User: How does a nanobody grip a surface where exposed hydrophobic side chains lie among charged and polar ones? The target is the Por secretion system C-terminal sorting domain-containing protein from Chishuiella changwenlii.

Target: MKHVILFLSFFILTLGTASAQSRFDQDKAPISLYPNPASVSFTVKFESPSKINTVAVYSIIGNEVMSKKYEGNSKLNFNIQSLKKGKYIVRVFNNDGSTETLSLIKN

Starting nanobody: QVQLVESGGGLVQAGGSLRLSCAASGFISGLDLMRWYRQAPGKEREWVAAILVGSGSTYYADSVKGRFTISRDNAKNTVYLQMNSLKPEDTAVYYCNVEYYEEDGPSTEYWGQGTQVTVSA

Predicted complex (target, then binder):
């Protein structure tokens, strides 16, 4: 006479209460920007397939402070040591004319 | 709330030049984009060029880079497309477009009715 297993009942309840930590409610943005805020540099990473033409950085009044033509990399790095502290707009131009924008905070 | 009117289209021989104009009525700010698109018969509309209103920075599709120049008259709220070294493949209806900058949402776009460009061999 070997044992009624009470542990299976508790183990099942424990598994049933292992919550939706597996919920990936992440927005899978096609483009990410890090670090933000940034001091020395930041990186734009392309998460989904797209035909990217150019990534440009603007002041909040619309002055372009830098840009890079896309050349097939999954990431682009920008050296921003010389930029004044503040908010900037990073705009990605795609080959189909669509754009995406992200805010950058320079420390 | 902007209205866009294109003009300057026409018939031109291959190797020739043409200048398109787009007059905008309504407010446009420094982070907004003014753009040119084109659509050939039986094809999808394609982007041609863009200009940032504030700085005048310009962006081009690879197919037109070096041949076409987008510019803006700051005083007249008018955008131009100078088209040089035209090819039969440039034959299309050309559309002016404005994209308004939105920090926290989808941008809003306005379109003109288009102007026909025809390039003969």
């Amino acid at each position: 006479m070997k044992h009624v297993i009470l542990f299976l009942s508790f183990f099942i309840l424990t598994l049933g209460t292992a919550s939706a930590q597996s919920r990936f409610d992440q927005d899978k943005a096609p483009i990410s920007l890090y670090p933000n805020p940034a001091s020395v540099s930041f990186t734009v990473k392309f998460e989904s397939p797209s035909k990217i033409n150019t990534v440009a950085v603007y002041s909040i009044i619309g002055n372009e402070v830098m840009s890079k033509k896309y050349e097939g990399n999954s990431k682009l790095n920008f050296n921003i040591q010389s930029l004044k502290k503040g908010k900037y707009i990073v705009r990605v131009f795609n080959n189909d004319g669509s754009t995406e924008t992200l805010s950058l905070i320079k420390n | 709330q902007v209205q866009l009117v294109e003009s300057g289209g026409g018939l031109v021989q291959a190797g020739g030049s043409l200048r398109l104009s787009c007059a905008a009525s309504g407010f446009i700010s420094g982070l907004d984009l003014m753009r040119w698109y084109r659509q050939a018969p039986g094809k999808e509309r394609e982007w041609v060029a863009a200009i940032l209103v504030g700085s005048g920075s310009t962006y081009y599709a690879d197919s037109v880079k070096g041949r076409f120049t987008i510019s803006r008259d700051n005083a007249k709220n008018t955008v131009y497309l100078q088209m040089n070294s035209l090819k039969p493949e440039d034959t299309a209806v050309y559309y002016c477009n404005v994209e308004y900058y939105e920090e926290d949402g989808p941008s809003t776009e306005y379109w003109g009715q288009g102007t026909q460009v025809t390039v003969s061999a």

Reply: It has to cover the nonpolar groups while leaving polar ones a partner or access to water. All structures and outcomes here are computed predictions, not laboratory measurements. Numbering runs sequentially along each chain, with no antibody scheme. Each step makes substitutions in the template, the best nanobody so far.

User: In CDR2, Leu52 rests on target Tyr58 and Gly62. What does Leu52Met do?

Reply: Predicted affinity holds about level, so the template stays. Methionine keeps Tyr58 but loses Gly62, and two contacts elsewhere lapse. Either flexible hydrophobic chain seems acceptable here.

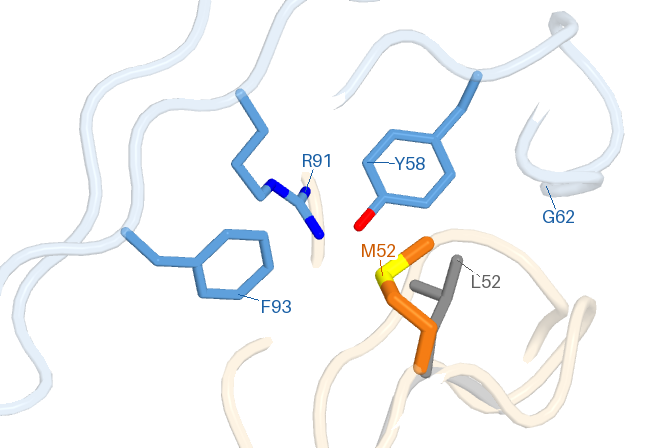
Leu52Met near target Tyr58, Gly62, Arg91 and Phe93, with the old side chain gray, the new orange and the target blue. These views use one predicted model apiece and draw its polar contacts as dashes; only those that persist from model to model count as bonds in the text.

User: CDR1's Leu31 nestles against target Ile60, Gly62 and Ile89, its backbone hydrogen-bonding to Arg91. What about Leu31Tyr?

Reply: Predicted affinity decreases sharply, and no reliable binding arrangement emerges. The ring may be hard to accommodate in this template.

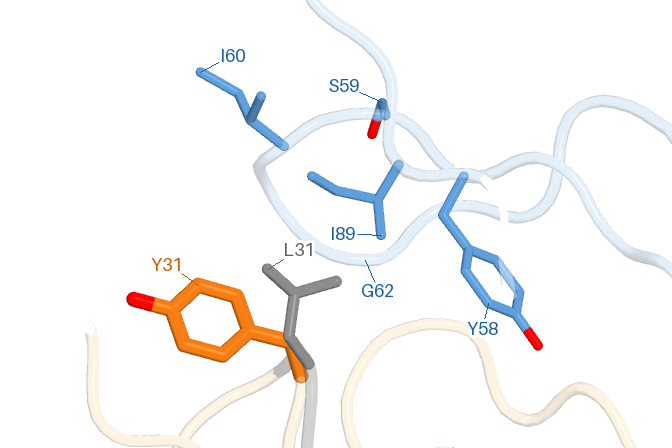
Leu31Tyr overlaid on the template's pose, near target Ile60, Gly62 and Ile89.

User: Next come Leu33Arg, Ser57Asn and Tyr59Phe. CDR1's Leu33 touches target Arg91 and Phe93. In CDR2, Ser57 hydrogen-bonds to target Glu64, while Tyr59 covers target Thr54 and Phe93 and hydrogen-bonds to Tyr58 and Glu64.

Reply: There is a large decrease in predicted affinity, with the pose uncertain. Arginine beside target Arg91 could be repulsive, and phenylalanine lacks tyrosine's hydroxyl, but these effects cannot be separated.

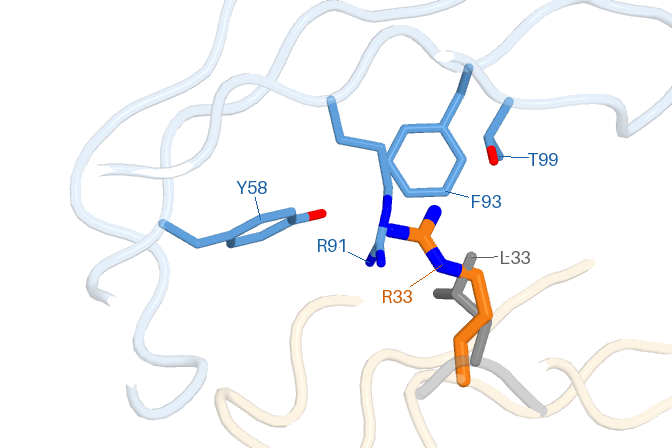
Leu33Arg overlaid on the template's pose, near target Arg91 and Phe93.

User: And Ser57Thr and Tyr59Leu at those CDR2 positions, with Glu99Asp? CDR3's Glu99 hydrogen-bonds to target Thr99.

Reply: Predicted affinity decreases steeply, and the nanobody cannot be placed with confidence. Losing the aromatic ring or shortening the acid's reach might each contribute.

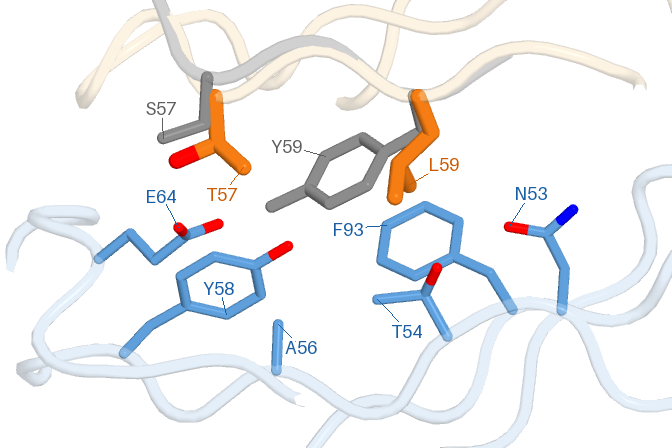
Tyr59Leu and Ser57Thr overlaid on the template's pose, near target Thr54, Tyr58, Glu64 and Phe93.

User: What of Gly30Gln, Leu33Lys and Glu99Met? CDR1's Gly30 only grazes target Ile61 and Gly62.

Reply: The combination greatly decreases predicted affinity and yields no dependable pose. Plausibly, lysine suits Leu33's place on target Phe93 poorly, and methionine cannot replace Glu99's hydrogen bond, though neither is isolated.

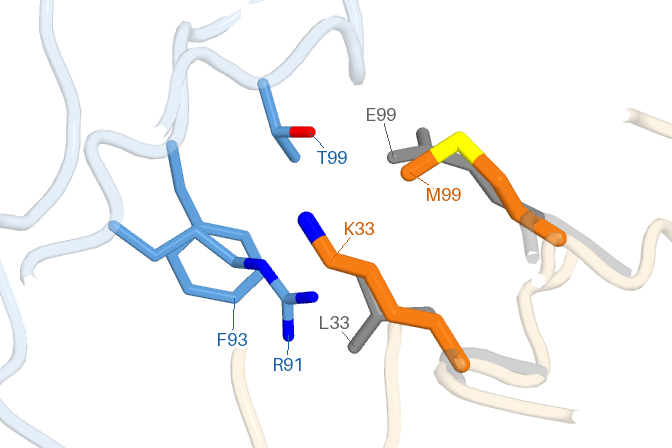
Leu33Lys and Glu99Met overlaid on the template's pose, near target Arg91, Phe93 and Thr99.

User: How does Leu33Val fare alone, where leucine meets target Arg91 and Phe93?

Reply: Predicted affinity decreases, and the docking is unresolved. Valine is hydrophobic but shorter, so it may fall short of the ring.

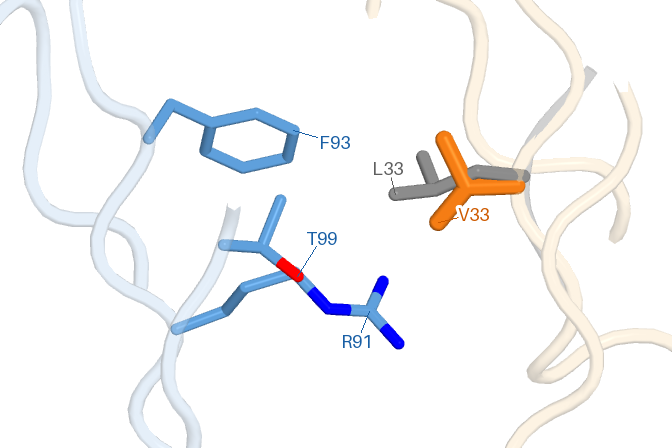
Leu33Val overlaid on the template's pose, near target Arg91 and Phe93.

User: Consider Ala50Ser, Ser55Lys and Tyr59Ser in CDR2. Ala50 has no stable contact, while Ser55 hydrogen-bonds to target Gly62's backbone and touches Asn63.

Reply: Together they decrease predicted affinity, leaving the binding mode in doubt. Removing Tyr59's cover over target Thr54 and Phe93 is one possible cause among three.

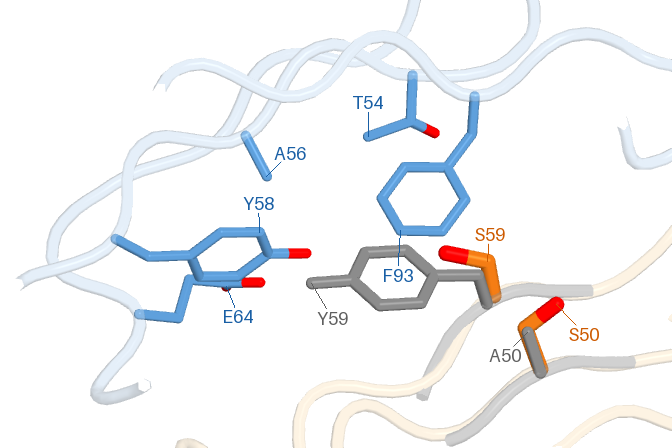
Tyr59Ser and Ala50Ser overlaid on the template's pose, near target Thr54, Tyr58 and Phe93.

User: What if Leu33Gln puts an amide against target Arg91 and Phe93?

Reply: A large decrease in predicted affinity follows, without a trustworthy pose. Taken with valine, this suggests the position needs both length and nonpolar character. The starting design remains the template.

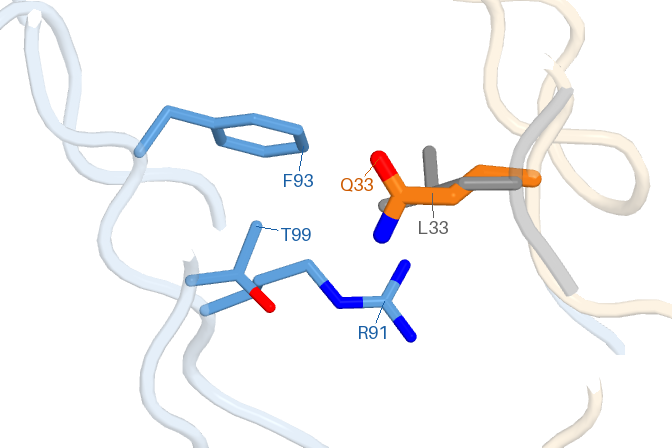
Leu33Gln overlaid on the template's pose, near target Arg91 and Phe93.

User: Now Leu52Met returns, joined by Ser107Lys and Glu109Asp, at two CDR3 positions lacking steady contacts.

Reply: Predicted affinity increases, and this becomes the template. Met52 lies on target Tyr58 and Phe93, Lys107 hydrogen-bonds to target Thr99, including its backbone, and Asp109 forms a salt bridge with target Arg23. Since Leu52Met alone was neutral, the added polar contacts may matter, but no substitution earns individual credit.

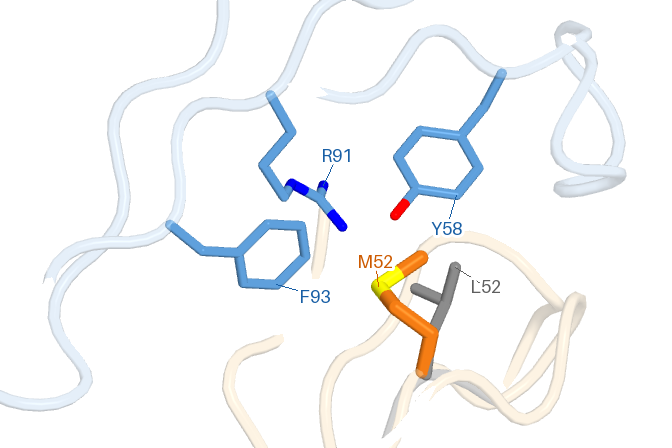
Leu52Met near target Tyr58, Arg91 and Phe93.

User: What happens with Gly30Ile, Leu31Tyr and Tyr59Trp? Gly30 still skims the target, Leu31 now also touches target Tyr58, and Tyr59 covers target Thr54 and Phe93.

Reply: Predicted affinity decreases. Ile30 gains packing on target Ile61 and Gly62, and Tyr31 is accommodated this time, hydrogen-bonding to target Ile60's backbone. However, Tyr31 loses target Tyr58 and Gly62, Trp59 loses Thr54, and Met52 leaves Phe93. The extra bulk may spoil the fit.

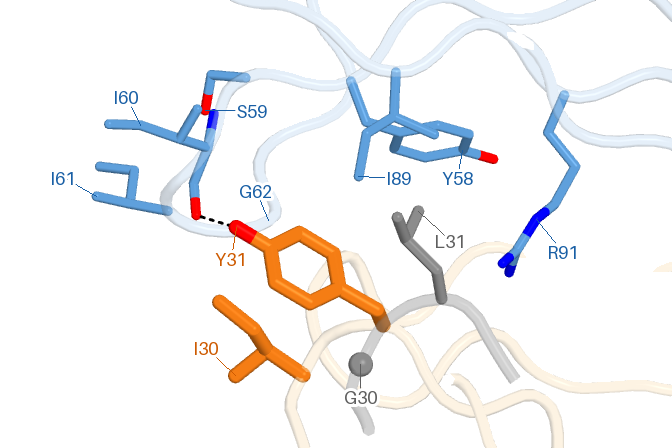
Leu31Tyr and Gly30Ile near target Ile60, Ile61, Gly62 and Ile89.

User: And Gly30Asp, Lys107Ser and Asp109Gln? The latter two replace the partners of target Thr99 and Arg23.

Reply: The result is a decrease in predicted affinity. Both polar links vanish, Asp30 merely brushes target Ile61, the pose moves, and Met52 slips off target Phe93. That fits a useful role for the CDR3 pair, without proving it.

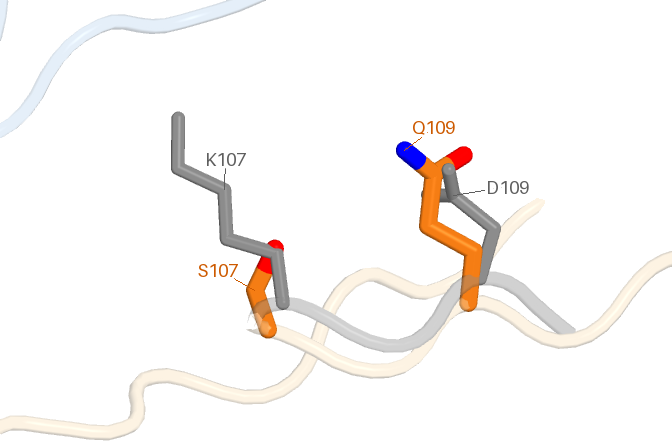
Lys107Ser and Asp109Gln, with no target residue close enough to draw.

User: CDR3's Tyr100 has no lasting contact with the target. Does Tyr100Lys matter?

Reply: Predicted affinity is essentially unchanged, and the template stays. The pose shifts, but lysine finds no partner either, which probably explains the tolerance.

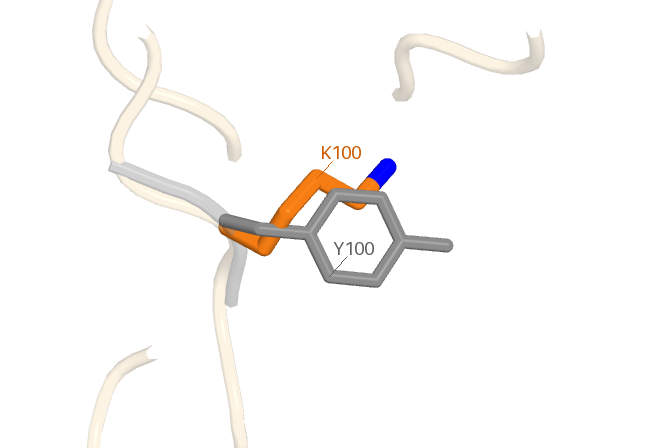
Tyr100Lys, with no target residue close enough to draw.

User: Nearby Glu102 also lacks a steady partner. What about Glu102His?

Reply: Predicted affinity increases, making this the new template. The nanobody repositions, yet histidine makes no stable contact, so direct interactions do not explain the gain.

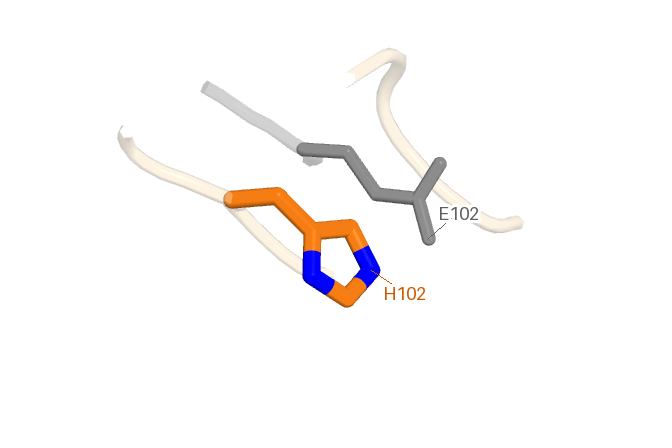
Glu102His, with no target residue close enough to draw.

User: Glu99 now both touches and hydrogen-bonds to target Thr99. What does Glu99Ile do?

Reply: It decreases predicted affinity heavily. Isoleucine loses that contact, and the pose changes, with Leu31 leaving target Ile60, Gly62 and Ile89. A new salt bridge from binder Asp32 to target Arg91 apparently cannot compensate.

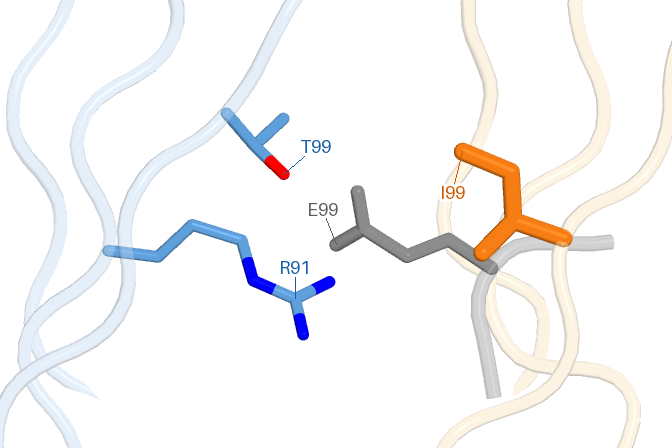
Glu99Ile near target Arg91 and Thr99.

User: And Glu99Lys, facing the same threonine?

Reply: Here too, the decrease in predicted affinity is large. Lys99 scarcely reaches target Thr99, and Lys107 loses its hydrogen bonds there. Glutamate's length and charge may organize this region, consistent with all the replacements tried.

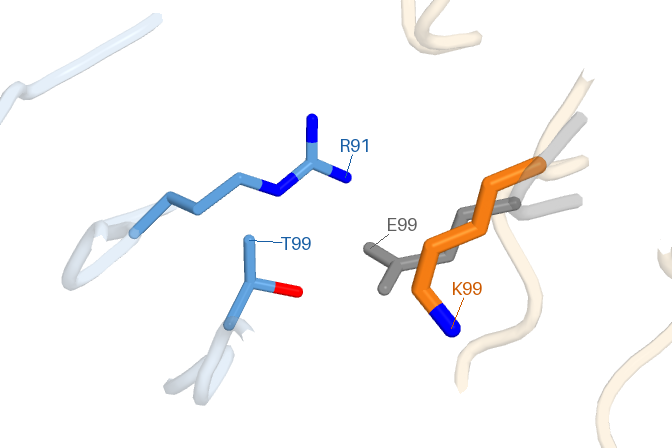
Glu99Lys near target Arg91 and Thr99.

User: Take Gly30Leu, Leu31Asn and Tyr110Phe. Gly30 hardly meets the target, Leu31 contacts target Ile60, Gly62 and Ile89, and CDR3's Tyr110 has no steady partner.

Reply: Predicted affinity decreases. Asn31 keeps the backbone bond to target Arg91 and adds one to Ile60's backbone, but gives up leucine's packing. Leu30 and Phe110 add no real contact. Lost hydrophobic burial is a likely, though unisolated, cause.

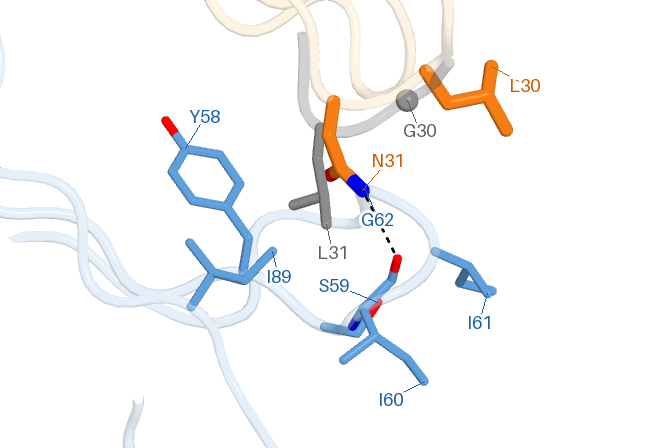
Leu31Asn and Gly30Leu near target Ile60, Ile61, Gly62 and Ile89.

User: CDR3's Tyr101 lies across target Ile89 and Thr101. What about Tyr101Glu?

Reply: Predicted affinity decreases drastically. Glutamate gains a salt bridge with target Arg91 and a hydrogen bond to Thr101, but abandons Ile89. Covering that hydrophobic side chain appears worth more than the added polar bonds.

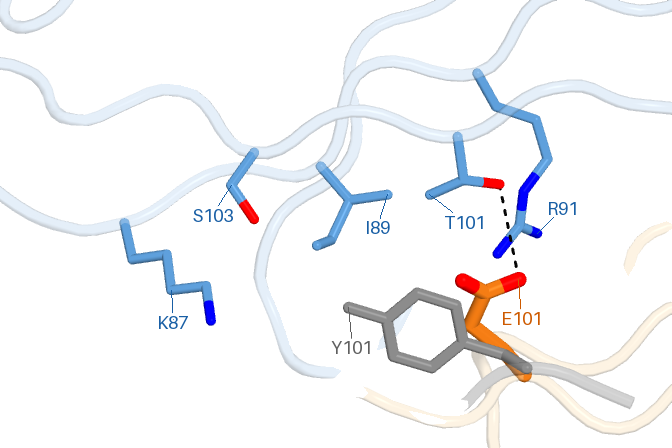
Tyr101Glu near target Ile89, Arg91 and Thr101.

User: Ser55 now touches target Glu64 and shares a backbone-to-backbone hydrogen bond with target Gly62. What follows from Ser55Ala?

Reply: An increase in predicted affinity makes this the template. Alanine keeps the backbone bond and drops the Glu64 contact. The hydroxyl had no hydrogen-bond partner on the target in the preceding template, so removing it may lower the cost of shedding water.

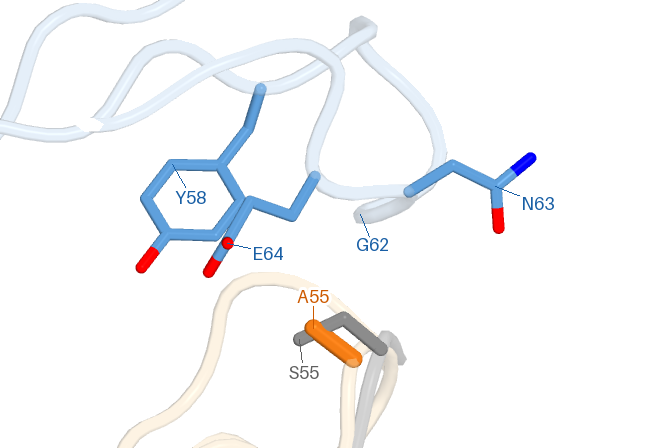
Ser55Ala near target Gly62, Asn63 and Glu64.

User: Which design comes out best overall?

Reply: The one carrying Leu52Met, Ser55Ala, Glu102His, Ser107Lys and Glu109Asp. Its predicted affinity is far above the start's, and its interface is confidently modelled, although Asp109's salt bridge does not persist.

Final nanobody: QVQLVESGGGLVQAGGSLRLSCAASGFISGLDLMRWYRQAPGKEREWVAAIMVGAGSTYYADSVKGRFTISRDNAKNTVYLQMNSLKPEDTAVYYCNVEYYHEDGPKTDYWGQGTQVTVSA

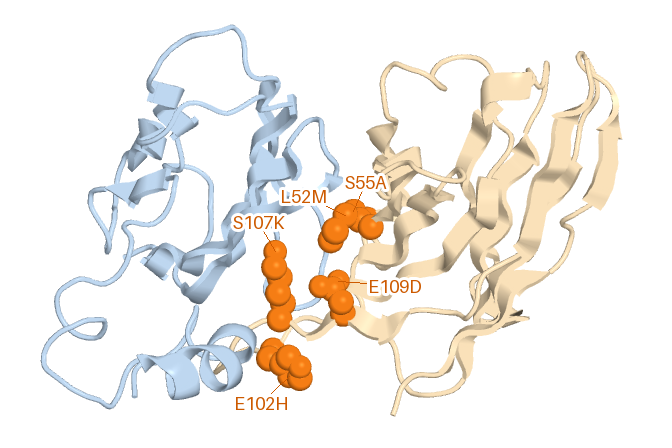
The whole final complex, with the target pale blue, the nanobody pale orange and the substituted side chains as orange spheres.

User: What does this target want from a binder?

Reply: The predictions favor hydrophobic cover over target Tyr58, Ile60, Ile89 and Phe93. In the binder, that means leucine at 31 and 33, methionine or leucine at 52, and tyrosine at 59 and 101, though 59 was only varied in combinations.

Around that core, they favor Glu99 and probably Lys107 bonding to target Thr99, alanine at 55 beside target Gly62, and, for unexplained reasons, histidine at 102. Binder Arg35 and Trp47 also engage the region around target Gly97, and Glu103 pairs with target Lys87, but none was varied.

They disfavor shortening Leu33 or making it polar, resizing Leu31, replacing Glu99, and trading hydrophobic packing for an extra hydrogen bond or salt bridge.